# Editing a nanobody against KLLA0A07777p

The target is KLLA0A07777p from Kluyveromyces: MTVPENVLTTHQRVIQSCVLYNIVPRSIARAWEPQHLLWKGKLIVDELLHLDGSNQSTMMQPSLYRFRFVSDKEDGVDKEDINSDERLFCETQVISNLKELHTVLQRREKWYQIAMLCEGQHRHQIALELQIKDAYQMQLFEDIILRIRDEYEIFQEMYDGY

The starting nanobody, numbered sequentially along its chain: QVQLVESGGGLVQAGGSLRLSCAASGSIFSLSPSGWYRQAPGKERELVAAISASRGYRYYADSVKGRFTISRDNAKNTVYLQMNSLKPEDTAVYYCAAKDSETSTRYWGQGTQVTVSS

Co-folded model of the target and the binder:
């Protein structure tokens, strides 16, 4: 399931060196049951504005967010359209508040659990293990996530009328 | 019991500047989101600026963006609002507030008057 029809992308940030694995439960995660690599590439953090068709600019609302996982083309140095459907491996639901952020993304000690939308008539989510293999890219992602969490904290706790 | 004390309000000419301070007993500002509200006579109270517990996000009402700056000094347990390029429309009682995330208690200061003359 892609983004709702009435959204505008206002900003995108790119995180390099991302890998997705299946999750192996800890009780069976022993030497003989290894994780399977599912994908390598870039993580795109989309910042979105929801357009409801009547009031599009001065609404006192937090931004919406979505994570997309896109392939590297060849060696990652080409300046390619990161919004191409051909490169999309998977994406999250649109996130609009703290509860949804927590549902989609959970920090584990050295990785993130991330919930991805599955195709089908009934929208289901599957949890995958996200690792970011570069220390700088990991820090950049963590800073982005903290900022998103802080934004939703302010709207939830301080903004009357939200 | 947390108490918040504002200072720095007063009378100023349009185009001038003021700096509001809000000191707290205890460590509430480093653990909780906090901010400044204002209420003009006959109007609803509005959030003017807020800062997250981590200081990673700062919110500003559209009417004050680019003119007001919120900041916090954790060592002094104090939140500031720097108000530049003041307009008569900024005239209001300004209140400091913080929301304790664990207890859901919101603490308020008593307010400080800001008056901007033409």
């Amino acid at each position: 399931m892609t983004v709702p029809e009435n959204v505008l992308t206002t900003h995108q940030r790119v995180i390099q060196s991302c890998v997705l694995y299946n999750i192996v439960p800890r009780s069976i995660a022993r030497a003989w049951e290894p994780q399977h690599l599912l994908w390598k590439g870039k993580l795109i953090v989309d910042e979105l504005l929801h357009l409801d068709g009547s009031n599009q600019s001065t609404m006192m609302q937090p931004s919406l967010y979505r994570f997309r996982f896109v392939s590297d083309k060849e060696d990652g140095v080409d300046k390619e359209d990161i919004n191409s459907d051909e490169r999309l491996f998977c994406e999250t639901q649109v996130i609009s508040n703290l509860k949804e952020l927590h549902t989609v993304l959970q920090r584990r000690e050295k990785w993130y659990q991330i919930a991805m939308l599955c195709e089908g008539q009934h929208r289901h989510q599957i949890a995958l293990e996200l690792q970011i293999k570069d220390a700088y890219q990991m820090q950049l992602f963590e800073d982005i996530i903290l900022r998103i969490r802080d934004e939703y904290e302010i709207f939830q706790e301080m903004y009357d009328g939200y | 019991q947390v108490q918040l004390v504002e200072s720095g309000g007063g009378l100023v000419q349009a185009g001038g500047s003021l700096r509001l301070s809000c000191a707290a007993s205890g460590s509430i500002f480093s653990l909780s989101p906090s901010g400044w509200y204002r209420q003009a006579p006959g109007k609803e109270r509005e959030l003017v600026a807020a800062i997250s517990a981590s200081r990673g996000y700062r919110y500003y009402a559209d009417s004050v963006k680019g003119r007001f700056t919120i900041s916090r000094d954790n060592a002094k347990n104090t939140v500031y609002l720097q108000m530049n390029s003041l307009k008569p429309e900024d005239t209001a009682v300004y209140y400091c507030a913080a929301k304790d995330s664990e207890t859901s208690t919101r603490y308020w200061g008593q307010g400080t008057q800001v008056t901007v003359s033409s």

None of these binders has been made or tested, and every structure and binding effect described here is a computed prediction.

1. Is there any binding benefit from Ser54Arg/Tyr59Ser? None: the pair is a predicted liability. In the binder's CDR2 loop, Ser54 hydrogen-bonds to the target's Asp150, while Tyr59 lies against the target's Met60, Ile154, Phe155 and Tyr159. Arginine gives up that bond and brings its positive charge close to the target's Arg149. Serine at 59 trades the ring's broad contact for a hydrogen bond to Tyr159. The binder's Arg55 does gain a salt bridge to the target's Asp143 and contact with Leu146, apparently too little to compensate. Either edit could be responsible, and the starting design stays.

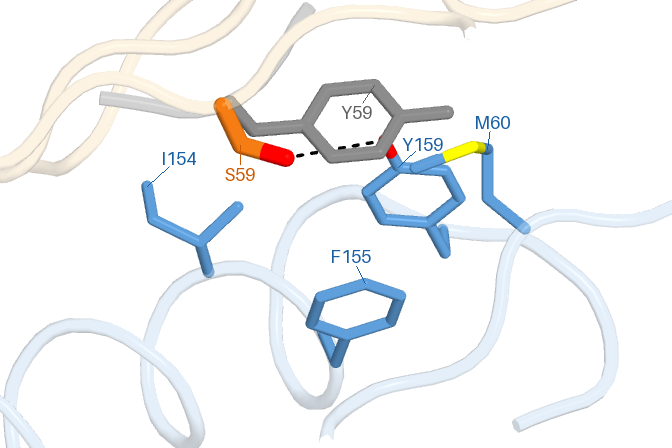
Tyr59Ser beside the target's Met60, Ile154, Phe155 and Tyr159, with the old side chain gray, the new one orange and target residues blue. Throughout, dashed lines are the polar contacts of just the one model drawn; the description keeps to bonds found in a majority of the models.

2. How would binding shift if the binder took on Arg106Gly? It is predicted to weaken sharply. Arg106, in CDR3, forms a salt bridge with the target's Asp160 and a hydrogen bond to the backbone of Glu157. Glycine has no side chain to supply either, and the modelled binder no longer settles into a reliable position. The arginine looks like an anchor at the end of the target helix that runs through the site.

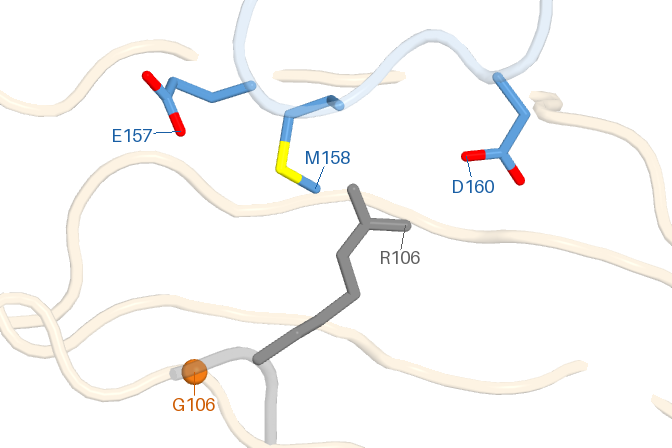
Arg106Gly, laid onto the earlier design's pose, near the target's Glu157, Met158 and Asp160.

3. Does Ser34Gly/Ser52Leu help, hurt or make no difference? It hurts badly in the prediction. Ser34, in CDR1, only grazes the target's Met158, whereas Ser52, in CDR2, hydrogen-bonds to Asp150 and nestles against both that residue and Ile154. Leucine is larger and has no hydroxyl to offer an aspartate, and no convincing complex emerges. That makes position 52 a reasonable suspect, although glycine at 34 could also loosen the binder's own structure.

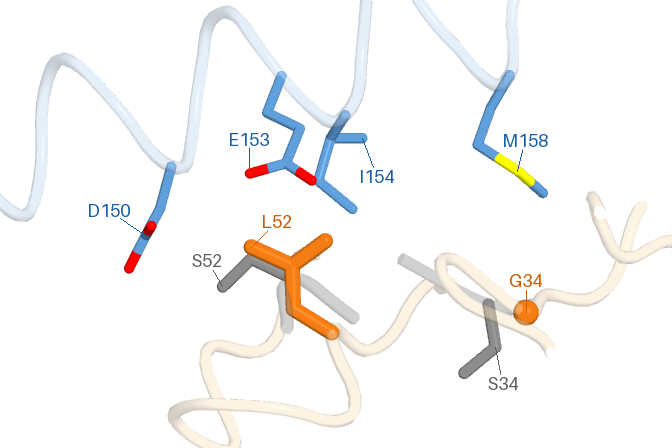
Ser52Leu and Ser34Gly with the target's Asp150, Glu153, Ile154 and Met158.

4. Would you expect Ala50Ile/Gly56Tyr to help this binder engage the target? No, it should hinder engagement severely. Both positions are in CDR2, where Ala50 sits against the target's Ile154 and Met158, and Gly56 hydrogen-bonds to Asp150 through its backbone. With both enlarged, the binder's placement becomes uncertain. Crowding is plausible where such small residues lie so close to the helix, but this design cannot tell us which edit matters more.

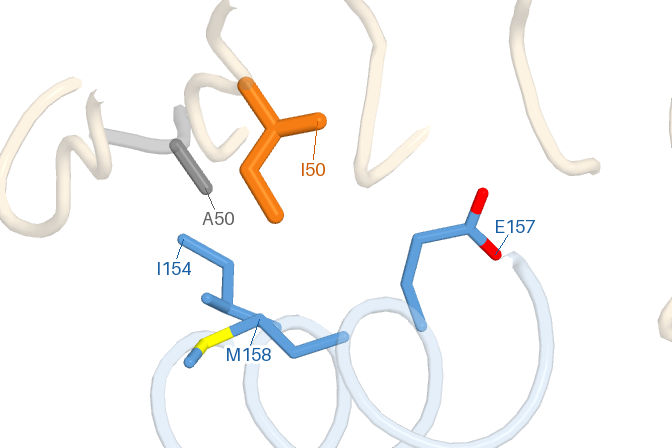
Ala50Ile next to the target's Ile154, Glu157 and Met158.

5. True or false: relative to the best design so far, Ser34Gly/Arg106Ser would favor binding. False; it is predicted to disfavor binding strongly, leaving no dependable binding position. The binder's Ser34 has only its faint touch on the target's Met158 to lose. Serine at 106, though polar, is too short and lacks the charge to replace arginine's links to Asp160 and the Glu157 backbone. Losing Arg106 alone is enough for a similar result in design 2, so the separate effect of Ser34Gly remains unknown.

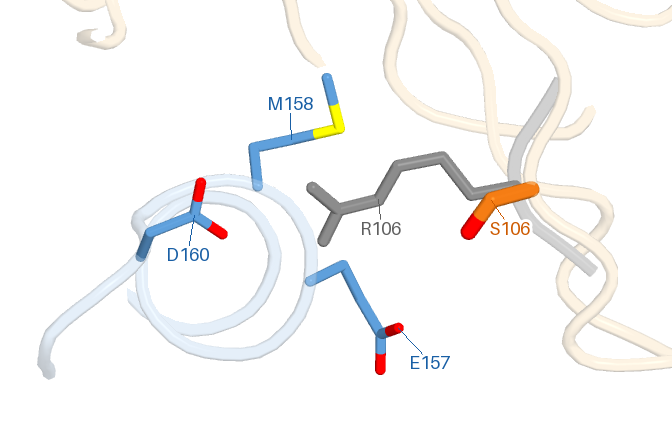
Arg106Ser, placed on the earlier design's pose, with the target's Glu157, Met158 and Asp160.

6. Does binding gain anything from Ser54Phe/Gly56Tyr? No, the pair is a major predicted liability. The binder's Ser54 and Gly56 both hydrogen-bond to the target's Asp150, one as a small polar residue and the other through its backbone. With two aromatic rings in their place, the model finds no trustworthy fit. This CDR2 turn may lack room for them, and phenylalanine also removes a hydroxyl. Gly56Tyr is shared with design 4, but neither design isolates it.

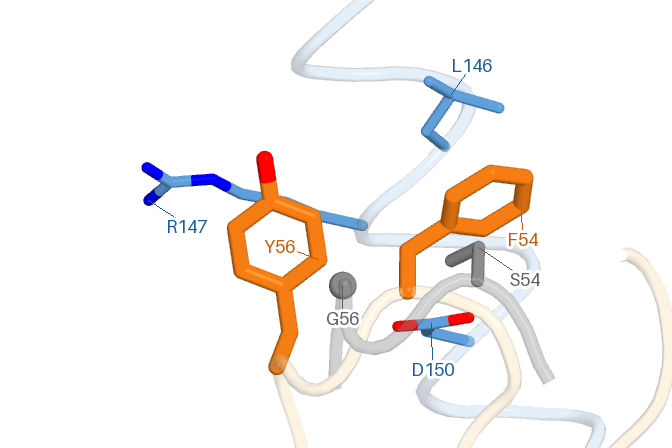
Gly56Tyr and Ser54Phe around the target's Leu146, Arg147 and Asp150.

7. What would Ile51Leu do to binding? Predicted binding stays about the same. Ile51, in CDR2, only brushes the target's Ile154, and leucine does likewise. The binder's Tyr57 picks up contact with the target's Phe155, without a clear payoff. Exchanging similar hydrophobic side chains at the margin of the interface seems to matter little, and the starting design remains the best design so far.

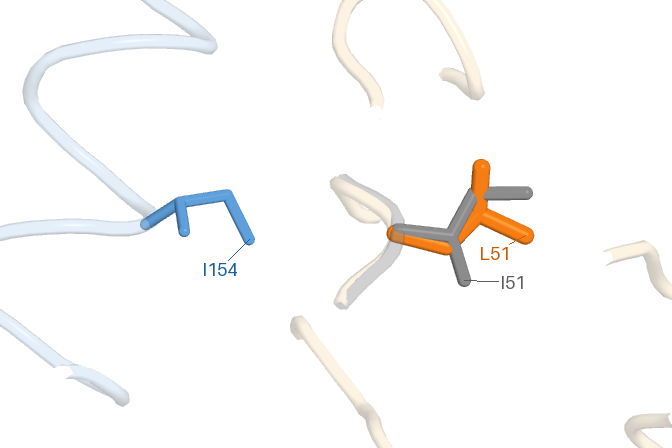
Ile51Leu near the target's Ile154.

8. How does Ala50Leu rate: helpful, harmful or neutral? Harmful, by the prediction. The binder's Ala50 touches the target's Ile154 and Met158, while leucine meets Ile154 and Glu157, and the whole binder shifts. The binder's Pro33 and framework Tyr37 both lose contact with Met158, and Tyr37 also loses its hydrogen bond to that residue's backbone. New hydrogen bonds form, from the binder's Ser32 to Glu153 and from Tyr37 to Glu157, and Tyr59 now reaches Met158. Even so, the larger side chain seems to pry apart a better arrangement, which would also fit the result with isoleucine in design 4.

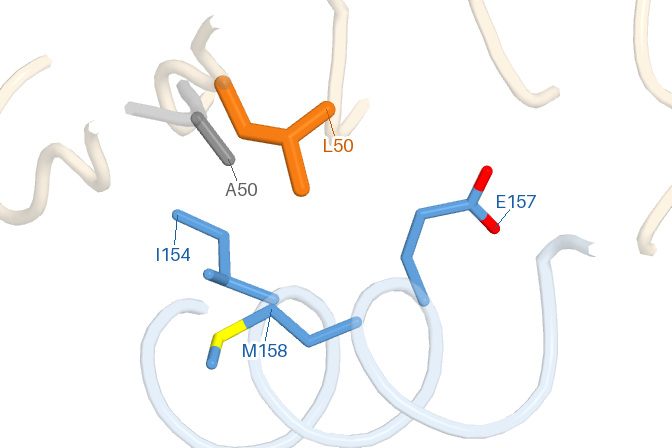
Ala50Leu alongside the target's Ile154, Glu157 and Met158.

9. Should Pro33Tyr help the binder engage the target? No, it should be a serious hindrance. Pro33, in CDR1, rests against the target's Glu153, Glu157 and Met158. With tyrosine there, the binder cannot be placed with confidence. Proline offers a compact surface and restrains the backbone, so a large aromatic replacement may both crowd the helix and alter the loop's shape.

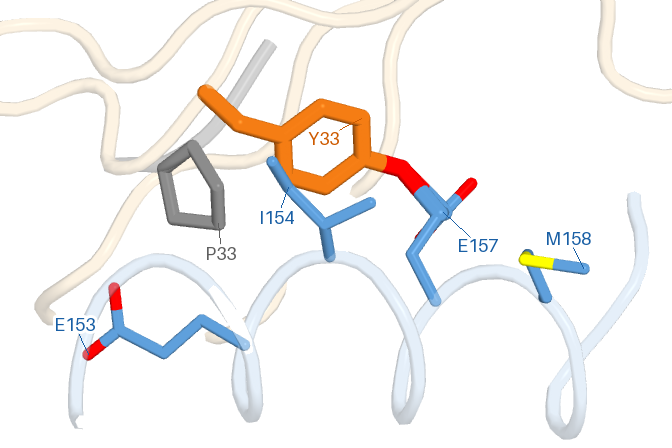
Pro33Tyr facing the target's Glu153, Ile154, Glu157 and Met158.

10. True or false: Tyr59Phe would favor binding over the best design so far. True, according to the prediction. The edit removes only a hydroxyl from this CDR2 ring, which keeps its contacts with the target's Met60, Phe155 and Tyr159. It loses Ile154, and the binder's Ala50 loses Met158, so the contacts alone do not explain the gain. A largely hydrophobic patch may simply prefer a ring with no polar tip to bury. Phe59 is carried forward.

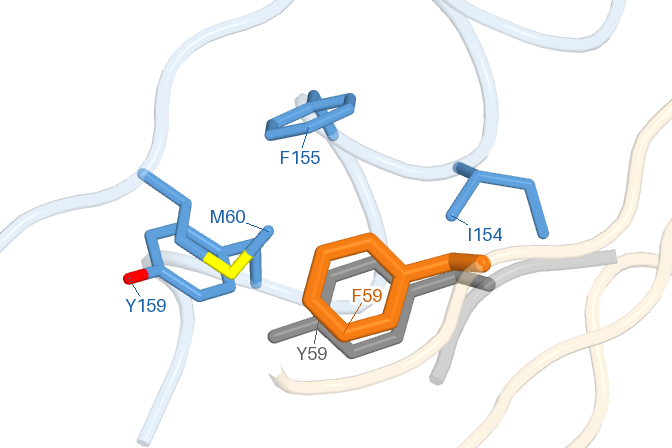
Tyr59Phe among the target's Met60, Ile154, Phe155 and Tyr159.

11. Is any binding benefit to be had from Lys99Pro/Glu102Ser? Yes, a predicted benefit. In CDR3, Lys99 touches the target's Glu157 and forms a salt bridge with it; proline keeps the contact but gives up the bridge. Position 102 has no lasting contact with the target as either glutamate or serine, while the binder's Arg106 gains contact with Met158. Proline may steady the loop, or removing a glutamate may ease the approach to an acidic surface. The credit cannot be divided, and both edits join Phe59 in the best design so far.

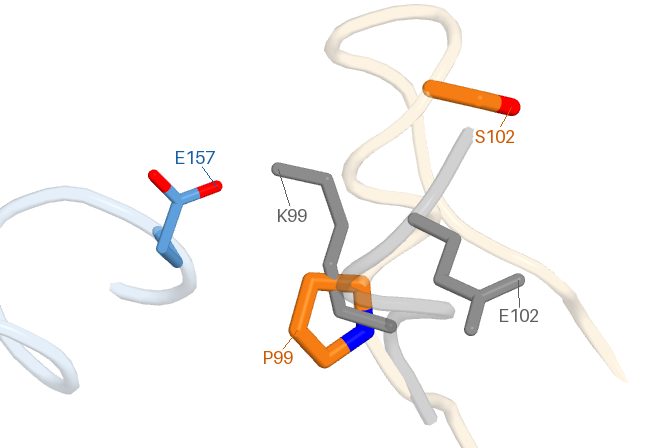
Lys99Pro and Glu102Ser, with the target's Glu157.

12. How would binding respond to Tyr57Ile? It would likely weaken a great deal. In the best design so far, this CDR2 tyrosine spreads across the target's Asp150, Glu151, Ile154 and Phe155. With isoleucine, no reliable complex is modelled. A short, branched side chain probably cannot cover the same stretch of helix as a flat ring, and it has no polar group to suit the acidic residues there.

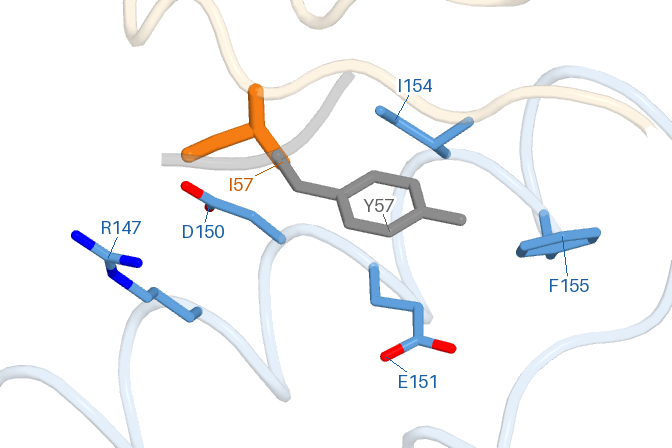
Tyr57Ile against the target's Arg147, Asp150, Glu151, Ile154 and Phe155.

13. Is Gly56Arg a help, a harm or neutral? It is predicted to do considerable harm. The binder's Gly56 now makes only glancing contact with the target's Arg147 and Asp150. Arginine could in principle pair with the aspartate, yet the binder's position becomes doubtful. Its length may be too much for this turn, and its charge may be repelled by Arg147. Bulk is the feature it shares with the tyrosine in designs 4 and 6.

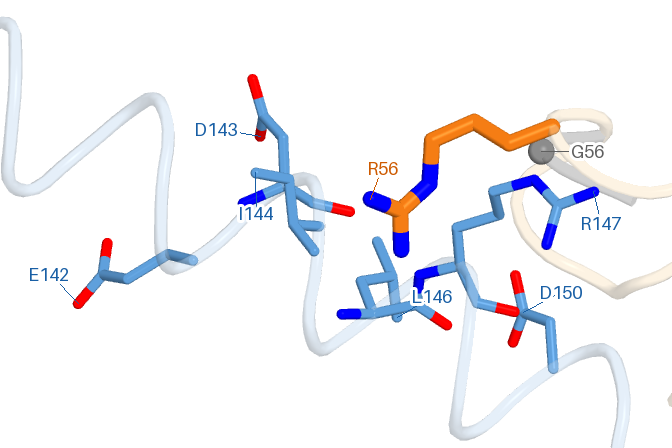
Gly56Arg, overlaid on the earlier design's pose, near the target's Asp143, Leu146, Arg147 and Asp150.

14. Would you expect Ser54Glu to improve engagement with the target? No, it should hinder it. Glutamate at this CDR2 position forms a salt bridge with the target's Arg149 but sacrifices serine's hydrogen bond to Asp150, and it puts a negative charge near that aspartate. Designs with arginine, phenylalanine and now glutamate here all fare worse, though only this one changes the position alone. The simplest reading is that a small hydrogen-bond donor suits it better than a larger residue of either charge.

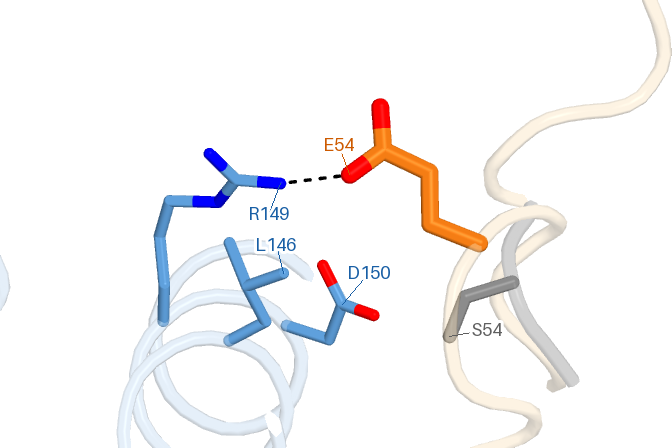
Ser54Glu with the target's Leu146, Arg149 and Asp150.

15. True or false: compared with the best design so far, Pro33Phe would favor binding. False; the prediction is strongly unfavorable. The binder's Pro33 currently lies against the target's Glu153 and Met158, and phenylalanine leaves the complex without a well-defined arrangement. Since it behaves like tyrosine in design 9, the hydroxyl is unlikely to be the issue. The ring's size, or the loss of proline's rigidity, would account for both.

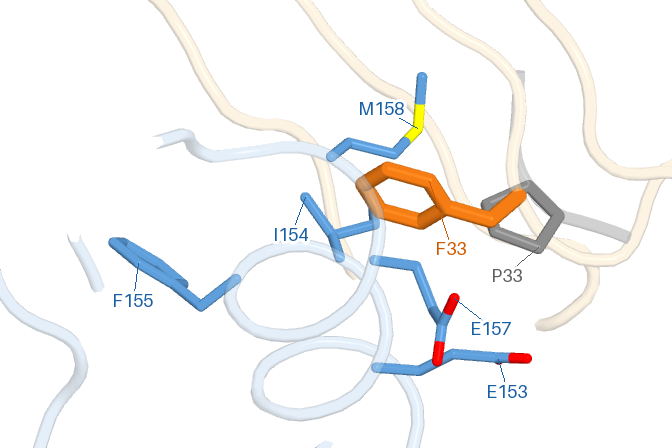
Pro33Phe, set onto the earlier design's pose, beside the target's Glu153, Ile154, Glu157 and Met158.

16. Does Gly56Ser bring any binding benefit? Yes, it is predicted to. Where the binder's glycine only skims the target's Arg147 and Asp150, serine settles against Arg147 and hydrogen-bonds to Asp150. The position evidently has room for a side chain, provided it is small, and a serine can join the binder's Ser52 and Ser54 around the same aspartate. The edit is kept.

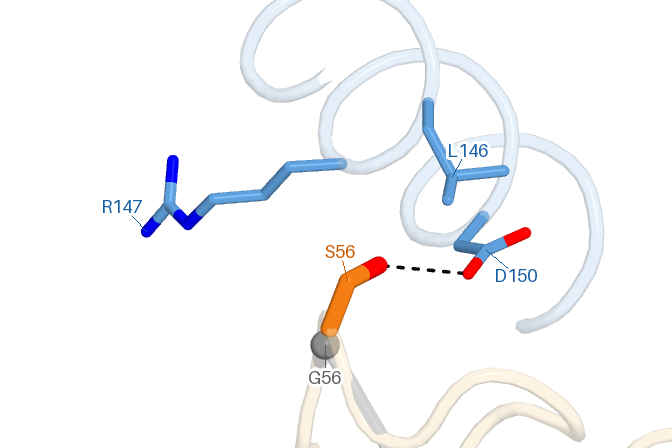
Gly56Ser next to the target's Leu146, Arg147 and Asp150.

The best design overall carries Gly56Ser/Tyr59Phe/Lys99Pro/Glu102Ser. It is predicted to bind far better than the starting nanobody, with a confidently modelled interface.

Its sequence is: QVQLVESGGGLVQAGGSLRLSCAASGSIFSLSPSGWYRQAPGKERELVAAISASRSYRFYADSVKGRFTISRDNAKNTVYLQMNSLKPEDTAVYYCAAPDSSTSTRYWGQGTQVTVSS

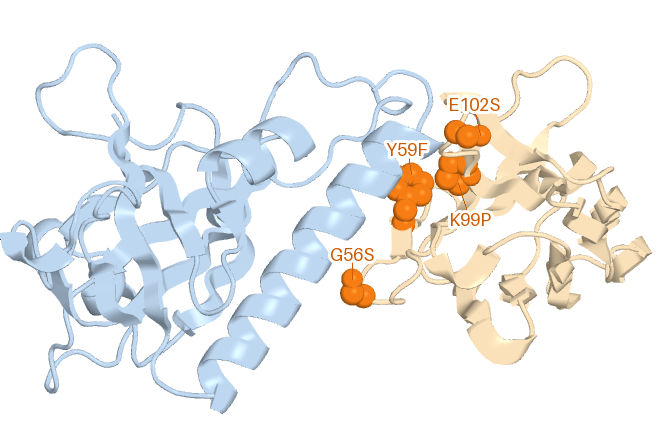
The whole final complex, with the target pale blue, the binder pale orange and the side chains that differ from the start as orange spheres.

So what does this target want? The predictions favor a binder that fits closely along the helix from the target's Leu146 to Met158. At Asp150, they favor small hydrogen-bond donors, supplied by serines at binder positions 52, 54 and 56. Over Ile154 and Met158, they favor compact residues at binder positions 33 and 50, proline and alanine, with framework Tyr37 and Leu47 also enclosing Met158.

Aromatic rings are favored where there is a broad surface to cover: the binder's Tyr57 along the helix, and Phe59 against the target's Met60, Phe155 and Tyr159. At the helix's end, the binder's Arg106 supplies the reach and positive charge to engage Asp160 and the nearby backbone. Pro99 and Ser102 are favored as a pair, even at the cost of a salt bridge.

The predictions argue against bulky side chains at binder positions 33, 50, 54 and 56, and probably 52, and against giving up Arg106 or the rings at 57 and 59. A new salt bridge or hydrogen bond is a poor trade when it disturbs the close fit around the target's Asp150 or Met158.